Designing a minibinder for a Uma2 family endonuclease

A phenylalanine sits partway along a helix of the target, its broad aromatic ring set among leucines, isoleucines and glutamates, with a beta strand nearby. The target is a Uma2 family endonuclease from an unclassified Okeania, possibly just one domain of it.

Target sequence: MTQALYRTSFSDFDEFINWYPEESEYHYELHNGVVTQMPKPRGQHSQIAGFLIAELSLEIRHLGLPYFIPKECIVKTDNLSGYEPDVIVVNRDFIQNEPRWEKESTLINPHSALQFELQHTTKKLVYLIK

Starting 64-residue minibinder: SEEEEIEKEFQKLAKKVLNNPDGYIVVFVEDDDEKEKILKIYAKLIKFLLKIFSKPYRIKIYIE

The predicted pose of the binder on its target:
């Protein structure tokens, strides 16, 4: 009998990452202590993410920047939250200071990356938010 | 011209990014008829953000 229920919350980010399965069929995020199973991206989101990756990679190479774009990465935003950006640009010079990078593909220092998130909306909006 | 419109929209977005002292999120709402134009604006913004990458940025791109 496969148990479908997991712990749905954690008291800190480290417990969440320690729990995260190495060969998970699913991707998870931590939202204010609550584990959220993430849906597969829609085709349009995947297509736009691929475009961004290509454009960013070309510019990084053209300018000789010390950056790279990993396929998957979790970024800690506070002690109870961590997100997987749709596209992320990581500063190679800061990876030496990331203790969870090699084993868990996880960044805990917010200065390590430039992050891109694709959002679905039913309204036409142009705005800046933190 | 289309190029002038793209440059104008890029400058508006870049100004919004610069005016947020704690971080920057750029929002686009797109439909399929304008994808090429919007992607050109994103390309300009991406090049700009890579040049000013001195702090963490989280960029939200809204898709219709």
């Amino acid at each position: 009998m496969t148990q479908a229920l997991y712990r749905t919350s954690f008291s800190d980010f480290d417990e969440f990452i320690n729990w995260y399965p190495e060969e998970s069929e699913y991707h998870y995020e931590l939202h204010n202590g609550v584990v959220t199973q993430m849906p597969k991206p829609r085709g349009q989101h995947s297509q736009i993410a691929g475009f961004l990756i290509a454009e960013l990679s070309l510019e990084i190479r053209h300018l000789g920047l010390p950056y790279f774009i990993p396929k998957e990465c979790i970024v800690k935003t506070d002690n109870l939250s961590g997100y997987e950006p749709d596209v992320i640009v990581v500063n190679r010079d800061f990876i030496q200071n990331e203790p969870r990078w090699e084993k868990e593909s996880t960044l805990i220092n917010p200065h390590s990356a430039l992050q891109f998130e694709l959002q679905h909306t039913t309204k036409k909006l142009v705005y800046l938010i933190k | 011209s289309e190029e002038e419109e793209i440059e104008k929209e890029f400058q508006k977005l870049a100004k919004k990014v610069l005016n947020n002292p704690d971080g920057y999120i750029v929002v686009f709402v797109e439909d399929d008829d304008e994808k090429e134009k919007i992607l050109k604006i994103y390309a300009k913004l991406i090049k700009f953000l890579l040049k000013i990458f001195s702090k963490p940025y989280r960029i939200k791109i809204y898709i219709e």

Nothing here is measured: the structures are computed, and each mutation's effect is inferred from the modelled interface. Mutations are always in the binder, and each candidate is built on and compared with the running best. Initially that is the starting design, which cannot be placed on the target with confidence.

The first candidate changes asparagine 20 to glycine and tyrosine 62 to glutamate, and predicted affinity is about the same. Gly20, in a loop, grazes target Leu128, while Glu62, on the binder's second strand, rests against target Thr121. These contacts bring no evident benefit, so the starting design stays.

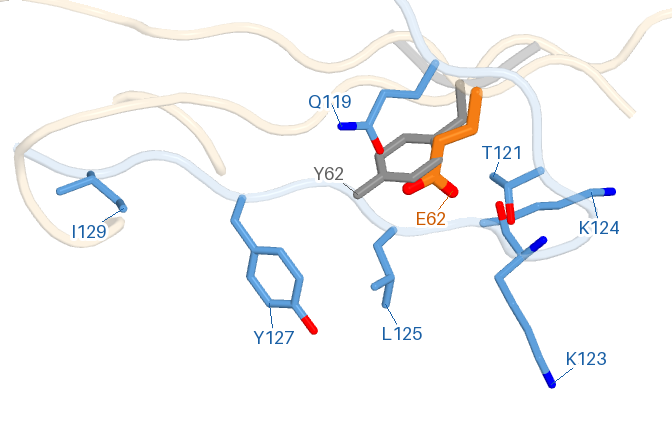
Tyrosine 62 to glutamate near target Thr121 and Leu125, with the old side chain gray, the new one orange and target residues blue. Throughout, dashed lines are the polar contacts of just the one model drawn; the text goes by what most predictions agree on, which may be fewer bonds.

Tyrosine 42 to leucine with tyrosine 62 to asparagine is predicted to be helpful. Leu42, on the binder's second helix, has no consistent target contact. Asn62 lies against target Thr121 and hydrogen-bonds to the backbone of target Leu125. Its short amide may suit that spot, though the smaller Leu42 could also help the helix settle. Both mutations enter the running best.

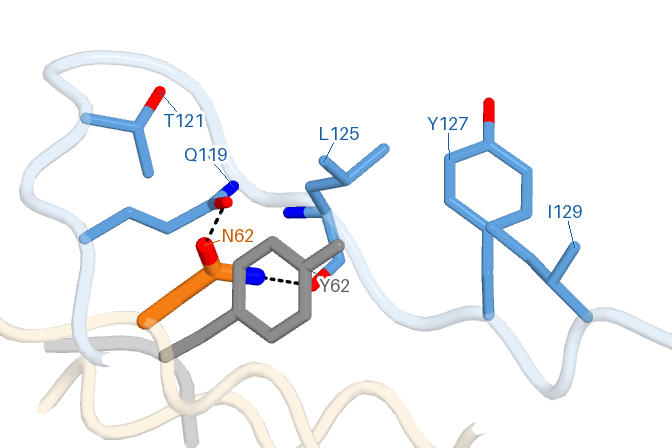
Tyrosine 62 to asparagine, with target Gln119, Thr121 and Leu125.

Combining phenylalanine 53 to leucine, isoleucine 61 to valine and isoleucine 63 to phenylalanine lowers predicted affinity. Leu53 keeps target Tyr67 but lets go of Ser112, Ala113 and Leu114. Val61 retains the isoleucine's contacts. Phe63 gains a backbone hydrogen bond to target Thr121 while losing one to His120, along with packing against Gln44 and His45. Lost packing may be the cost, but the three effects cannot be separated.

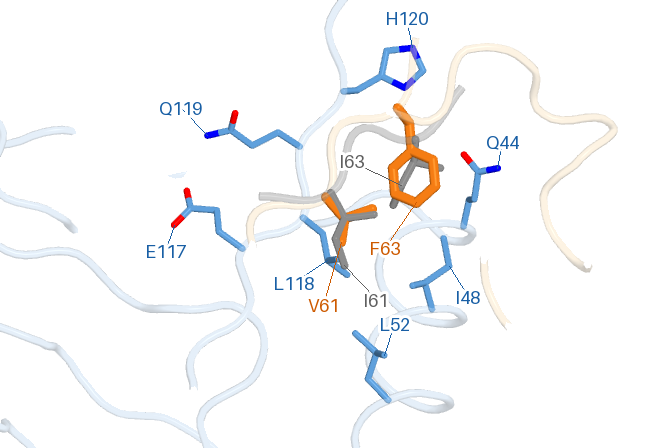
Isoleucine 63 to phenylalanine and isoleucine 61 to valine, beside target Ile48, Leu118 and His120.

Phenylalanine 28 to methionine, isoleucine 46 to leucine and lysine 51 to leucine are together predicted to be harmless, with no gain. Leu46 meets target Leu52, Leu56 and Phe116 just as isoleucine does, suggesting that this hydrophobic patch accepts either shape. Met28 gives up packing against target Lys123 and Lys124, and Leu51 loosens the contact with target Leu63. The running best is unchanged.

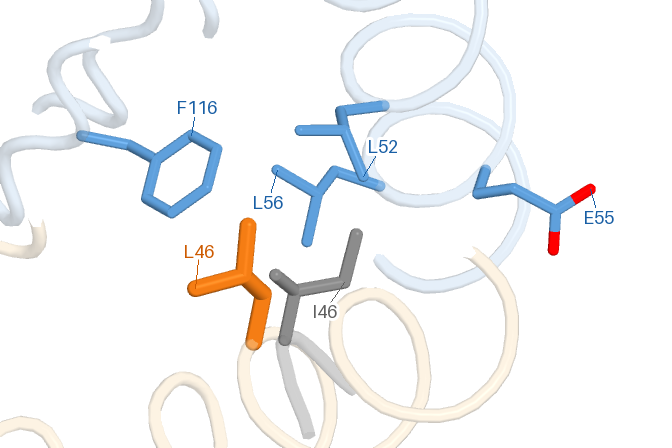
Isoleucine 46 to leucine, among target Leu52, Leu56 and Phe116.

With leucine 39 to alanine, arginine 58 to lysine and glutamate 64 to asparagine, predicted affinity is far lower. The binder no longer has a reliable placement, so its new contacts cannot be read. In the running best, Leu39 lies against target Phe51, whereas Arg58 and Glu64 only brush the target. Removing most of the side chain beside that ring is therefore a plausible cause.

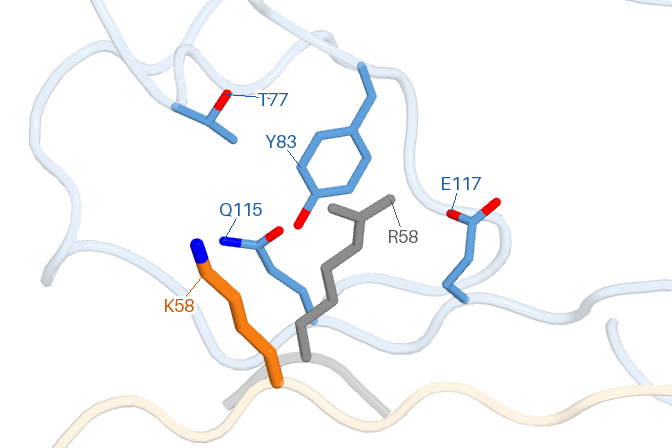
Arginine 58 to lysine, with target Tyr83, Gln115 and Glu117.

Next come lysine 35 to isoleucine, leucine 39 to lysine and isoleucine 63 to phenylalanine, and predicted affinity is higher. Lys39 reaches target Gln47 and Ile48 as well as Phe51, a reminder that lysine's long hydrocarbon stem can pack well. Phe63 keeps the isoleucine's packing partners and now pairs its backbone with target Thr121 as well as Gln119. Ile35 makes only glancing contact. Elsewhere, binder Asp32 and Tyr57 gain hydrogen bonds to target Gln44 and Ala113, respectively, while binder Lys47 loses its salt bridge to target Glu55. Broader packing and longer strand pairing may outweigh that loss. All three mutations carry forward.

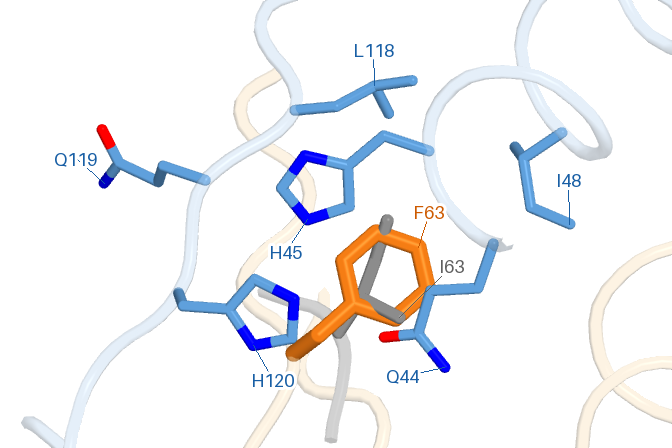
Isoleucine 63 to phenylalanine, among target His45, Ile48, Leu118 and His120.

Isoleucine 59 to phenylalanine plus phenylalanine 63 to asparagine is predicted to be harmful. The binder shifts position. Residue 59 abandons its backbone pairing with target Gln115 and Glu117 and its packing against Phe116, ending up by target Asn97 and Asn109. Asn63 finds no lasting partner, and binder Tyr57 also comes unpaired. Extra bulk at 59, lost hydrophobic surface at 63, or both may dislodge the strand.

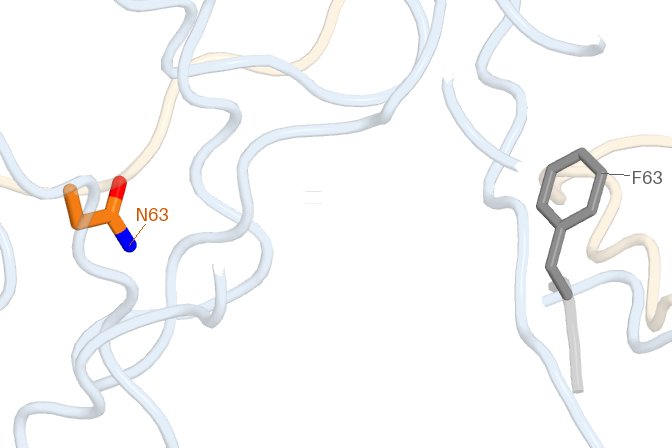
Phenylalanine 63 to asparagine, with the old binder laid onto the new pose.

A candidate carrying lysine 16 to tryptophan, valine 26 to phenylalanine and tyrosine 57 to leucine has much lower predicted affinity. Trp16 picks up target Tyr127 and Leu128, and Phe26 adds target Gln119. Leu57 touches target Leu114 but loses the backbone bond to Ala113. The contacts do not readily explain so large a drop, and added contacts evidently guarantee nothing.

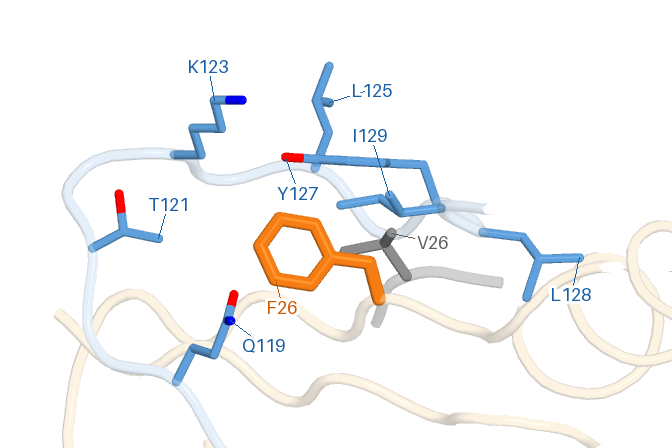
Valine 26 to phenylalanine, near target Gln119 and Tyr127.

Changing aspartate 32 to lysine and lysine 39 to serine is predicted to be very harmful. Lys32 loses the hydrogen bond to target Gln44, and Ser39 keeps target Phe51 but no longer reaches Gln47 or Ile48. The salt bridge from binder Lys47 to target Glu55 returns without rescuing the candidate. Contact with the beginning of the target helix seems to matter more.

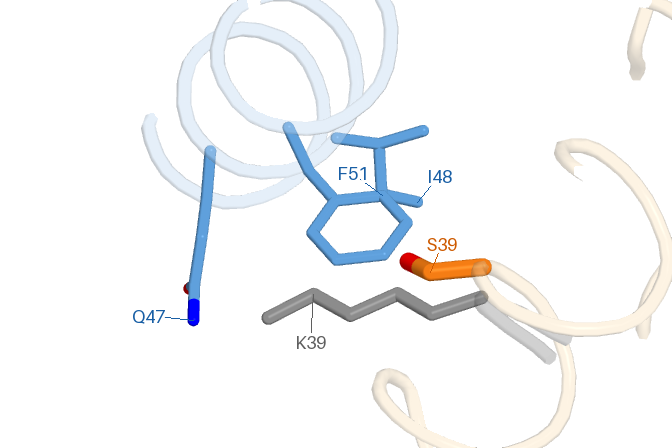
Lysine 39 to serine, facing target Gln47, Ile48 and Phe51.

Isoleucine 46 to threonine, lysine 47 to asparagine and isoleucine 61 to valine together send predicted affinity sharply down. Thr46 keeps target Leu56 but loses Leu52. Asn47 adds a hydrogen bond to its existing partner, target Glu59, and Val61 holds the same contacts as before. A smaller, polar residue facing the target's leucines is a reasonable suspect, though it is not tested alone.

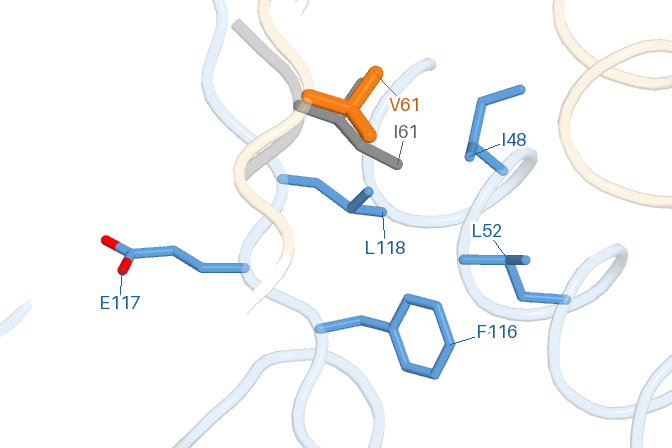
Isoleucine 61 to valine, with target Leu52, Phe116 and Leu118.

For alanine 43 to glutamate with leucine 50 to isoleucine, predicted affinity is lower. Glu43 replaces a light contact with a negative charge close to target Glu55, which probably repels it. Ile50, branching nearer the backbone than leucine, gains target Ile60 but loses Leu56 and Leu114. Either charge or shape could be responsible.

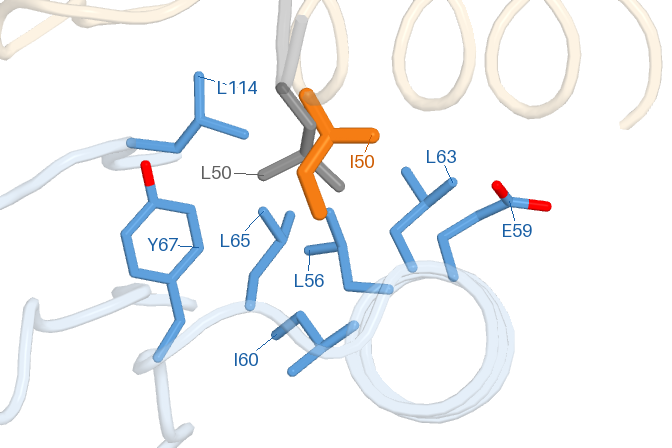
Leucine 50 to isoleucine, among target Leu56, Ile60, Tyr67 and Leu114.

Valine 26 to isoleucine, phenylalanine 28 to tryptophan and isoleucine 35 to methionine leave predicted affinity essentially level. Met35 settles against target Gln44 and Ile48, which isoleucine only skims, while Ile26 loses target Tyr127 and Trp28 loses target Lys124. These effects may cancel or simply be small, and the mutations are not kept.

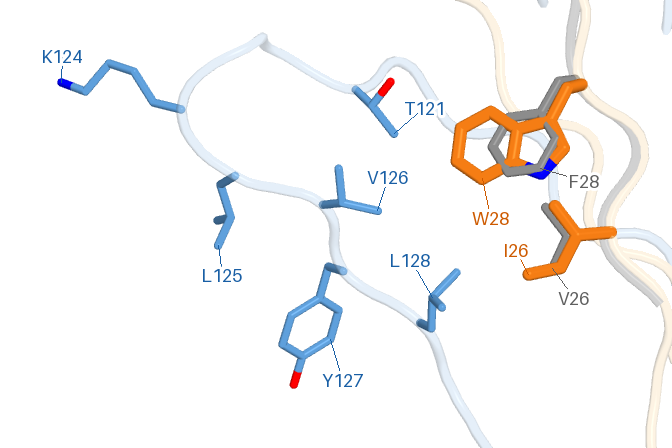
Phenylalanine 28 to tryptophan and valine 26 to isoleucine, near target Thr121, Lys124 and Tyr127.

The pairing of phenylalanine 28 to aspartate with glutamate 64 to leucine is predicted to be neutral. Asp28 drops the contact with target Lys124, and Leu64 sits more closely against target Thr121. Very different residues now appear tolerated at binder position 28, suggesting that it contributes little. The running best stands.

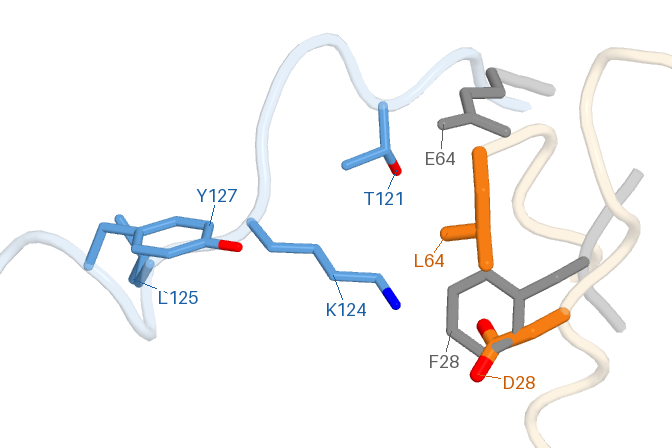
Glutamate 64 to leucine and phenylalanine 28 to aspartate, with target Thr121 and Lys124.

Asparagine 20 to aspartate alongside isoleucine 61 to valine is predicted to be harmful. Asp20 loses only a faint contact with target Ile129. Val61 still pairs with target Glu117 and Gln119 and touches Leu118, so the contacts offer no clear explanation. However, every candidate containing Val61 fares worse, hinting that isoleucine's extra carbon fills useful space.

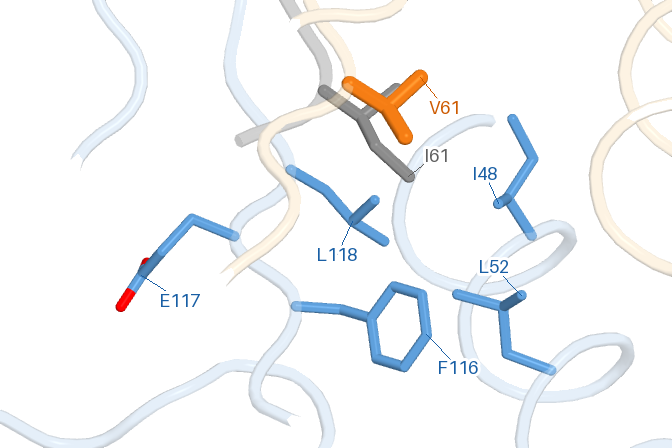
Isoleucine 61 to valine, beside target Ile48, Glu117 and Leu118.

With leucine 49 to glycine and tyrosine 57 to asparagine, predicted affinity falls steeply. No dependable complex emerges. In the running best, Leu49 covers target Leu114 and Tyr57 pairs with target Ala113 and Gln115. Glycine removes a side chain and tends to destabilize helices, while asparagine suits strands less well than tyrosine, so either could contribute.

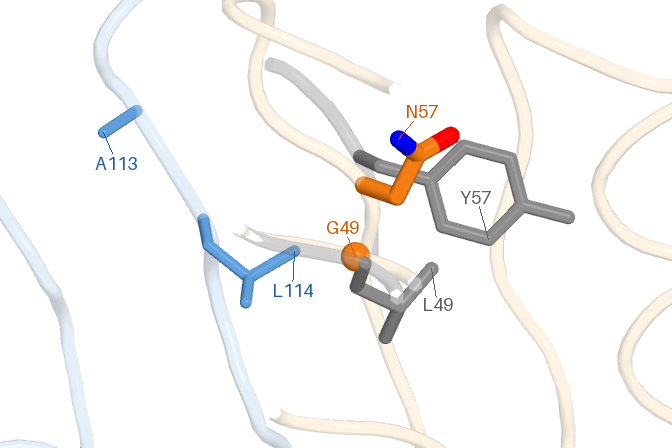
Tyrosine 57 to asparagine and leucine 49 to glycine, near target Ala113 and Leu114.

Phenylalanine 53 to leucine, arginine 58 to lysine and glutamate 64 to glutamine are jointly predicted to be helpful. Where Phe53 grazes target Tyr67, Leu53 packs against target Leu114. Lys58 keeps target Gln115 and trades Tyr83 for a salt bridge with Glu117. Position 64, previously in loose contact, hydrogen-bonds through its backbone to target His120. Each could help, and all three are kept. Leu53 and Lys58 also appear in earlier losing candidates, so a group's result need not apply to each member.

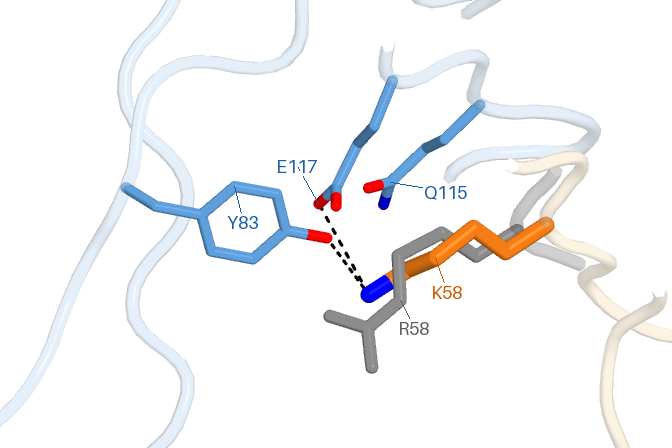
Arginine 58 to lysine, beside target Tyr83, Gln115 and Glu117.

That candidate is the best overall, with a confidently modelled interface and predicted affinity far above the start. Its new residues are Ile35, Lys39, Leu42, Leu53, Lys58, Asn62, Phe63 and Gln64.

Final sequence: SEEEEIEKEFQKLAKKVLNNPDGYIVVFVEDDDEIEKIKKILAKLIKFLLKILSKPYKIKINFQ

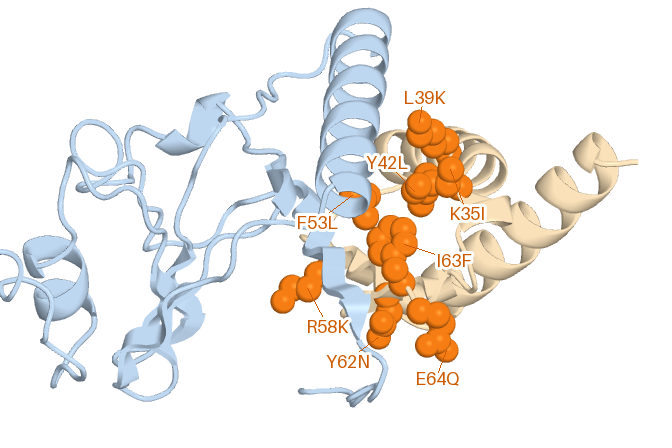
The final complex, with the target pale blue, the binder pale orange and side chains that differ from the start as orange spheres.

The predictions favor a binder that pairs a strand with target residues 113 to 121 and lays a helix against the target helix. Binder positions 57, 59, 61 and 63 supply the backbone pairing. Hydrophobic side chains support it: Ile59 on target Phe116, Ile61 on target Leu118, and Phe63 among target His45, Ile48 and Leu118. The intervening positions suit polar residues, with Lys58 opposite target Glu117 and Asn62 beside target Gln119.

On the binder helix, the predictions favor a long side chain at 39, spanning target Gln47, Ile48 and Phe51. Aliphatic residues at 35, 42, 46, 49 and 50, plus loop position 53, cover target Ile48, Leu52, Leu56, Leu65 and Leu114.

Because the mutations come in groups, the warnings remain inferences. The predictions disfavor short side chains at binder position 39, a negative charge at 43, a small polar residue at 46, glycine at 49, valine at 61, and changes that disturb the strand pairing.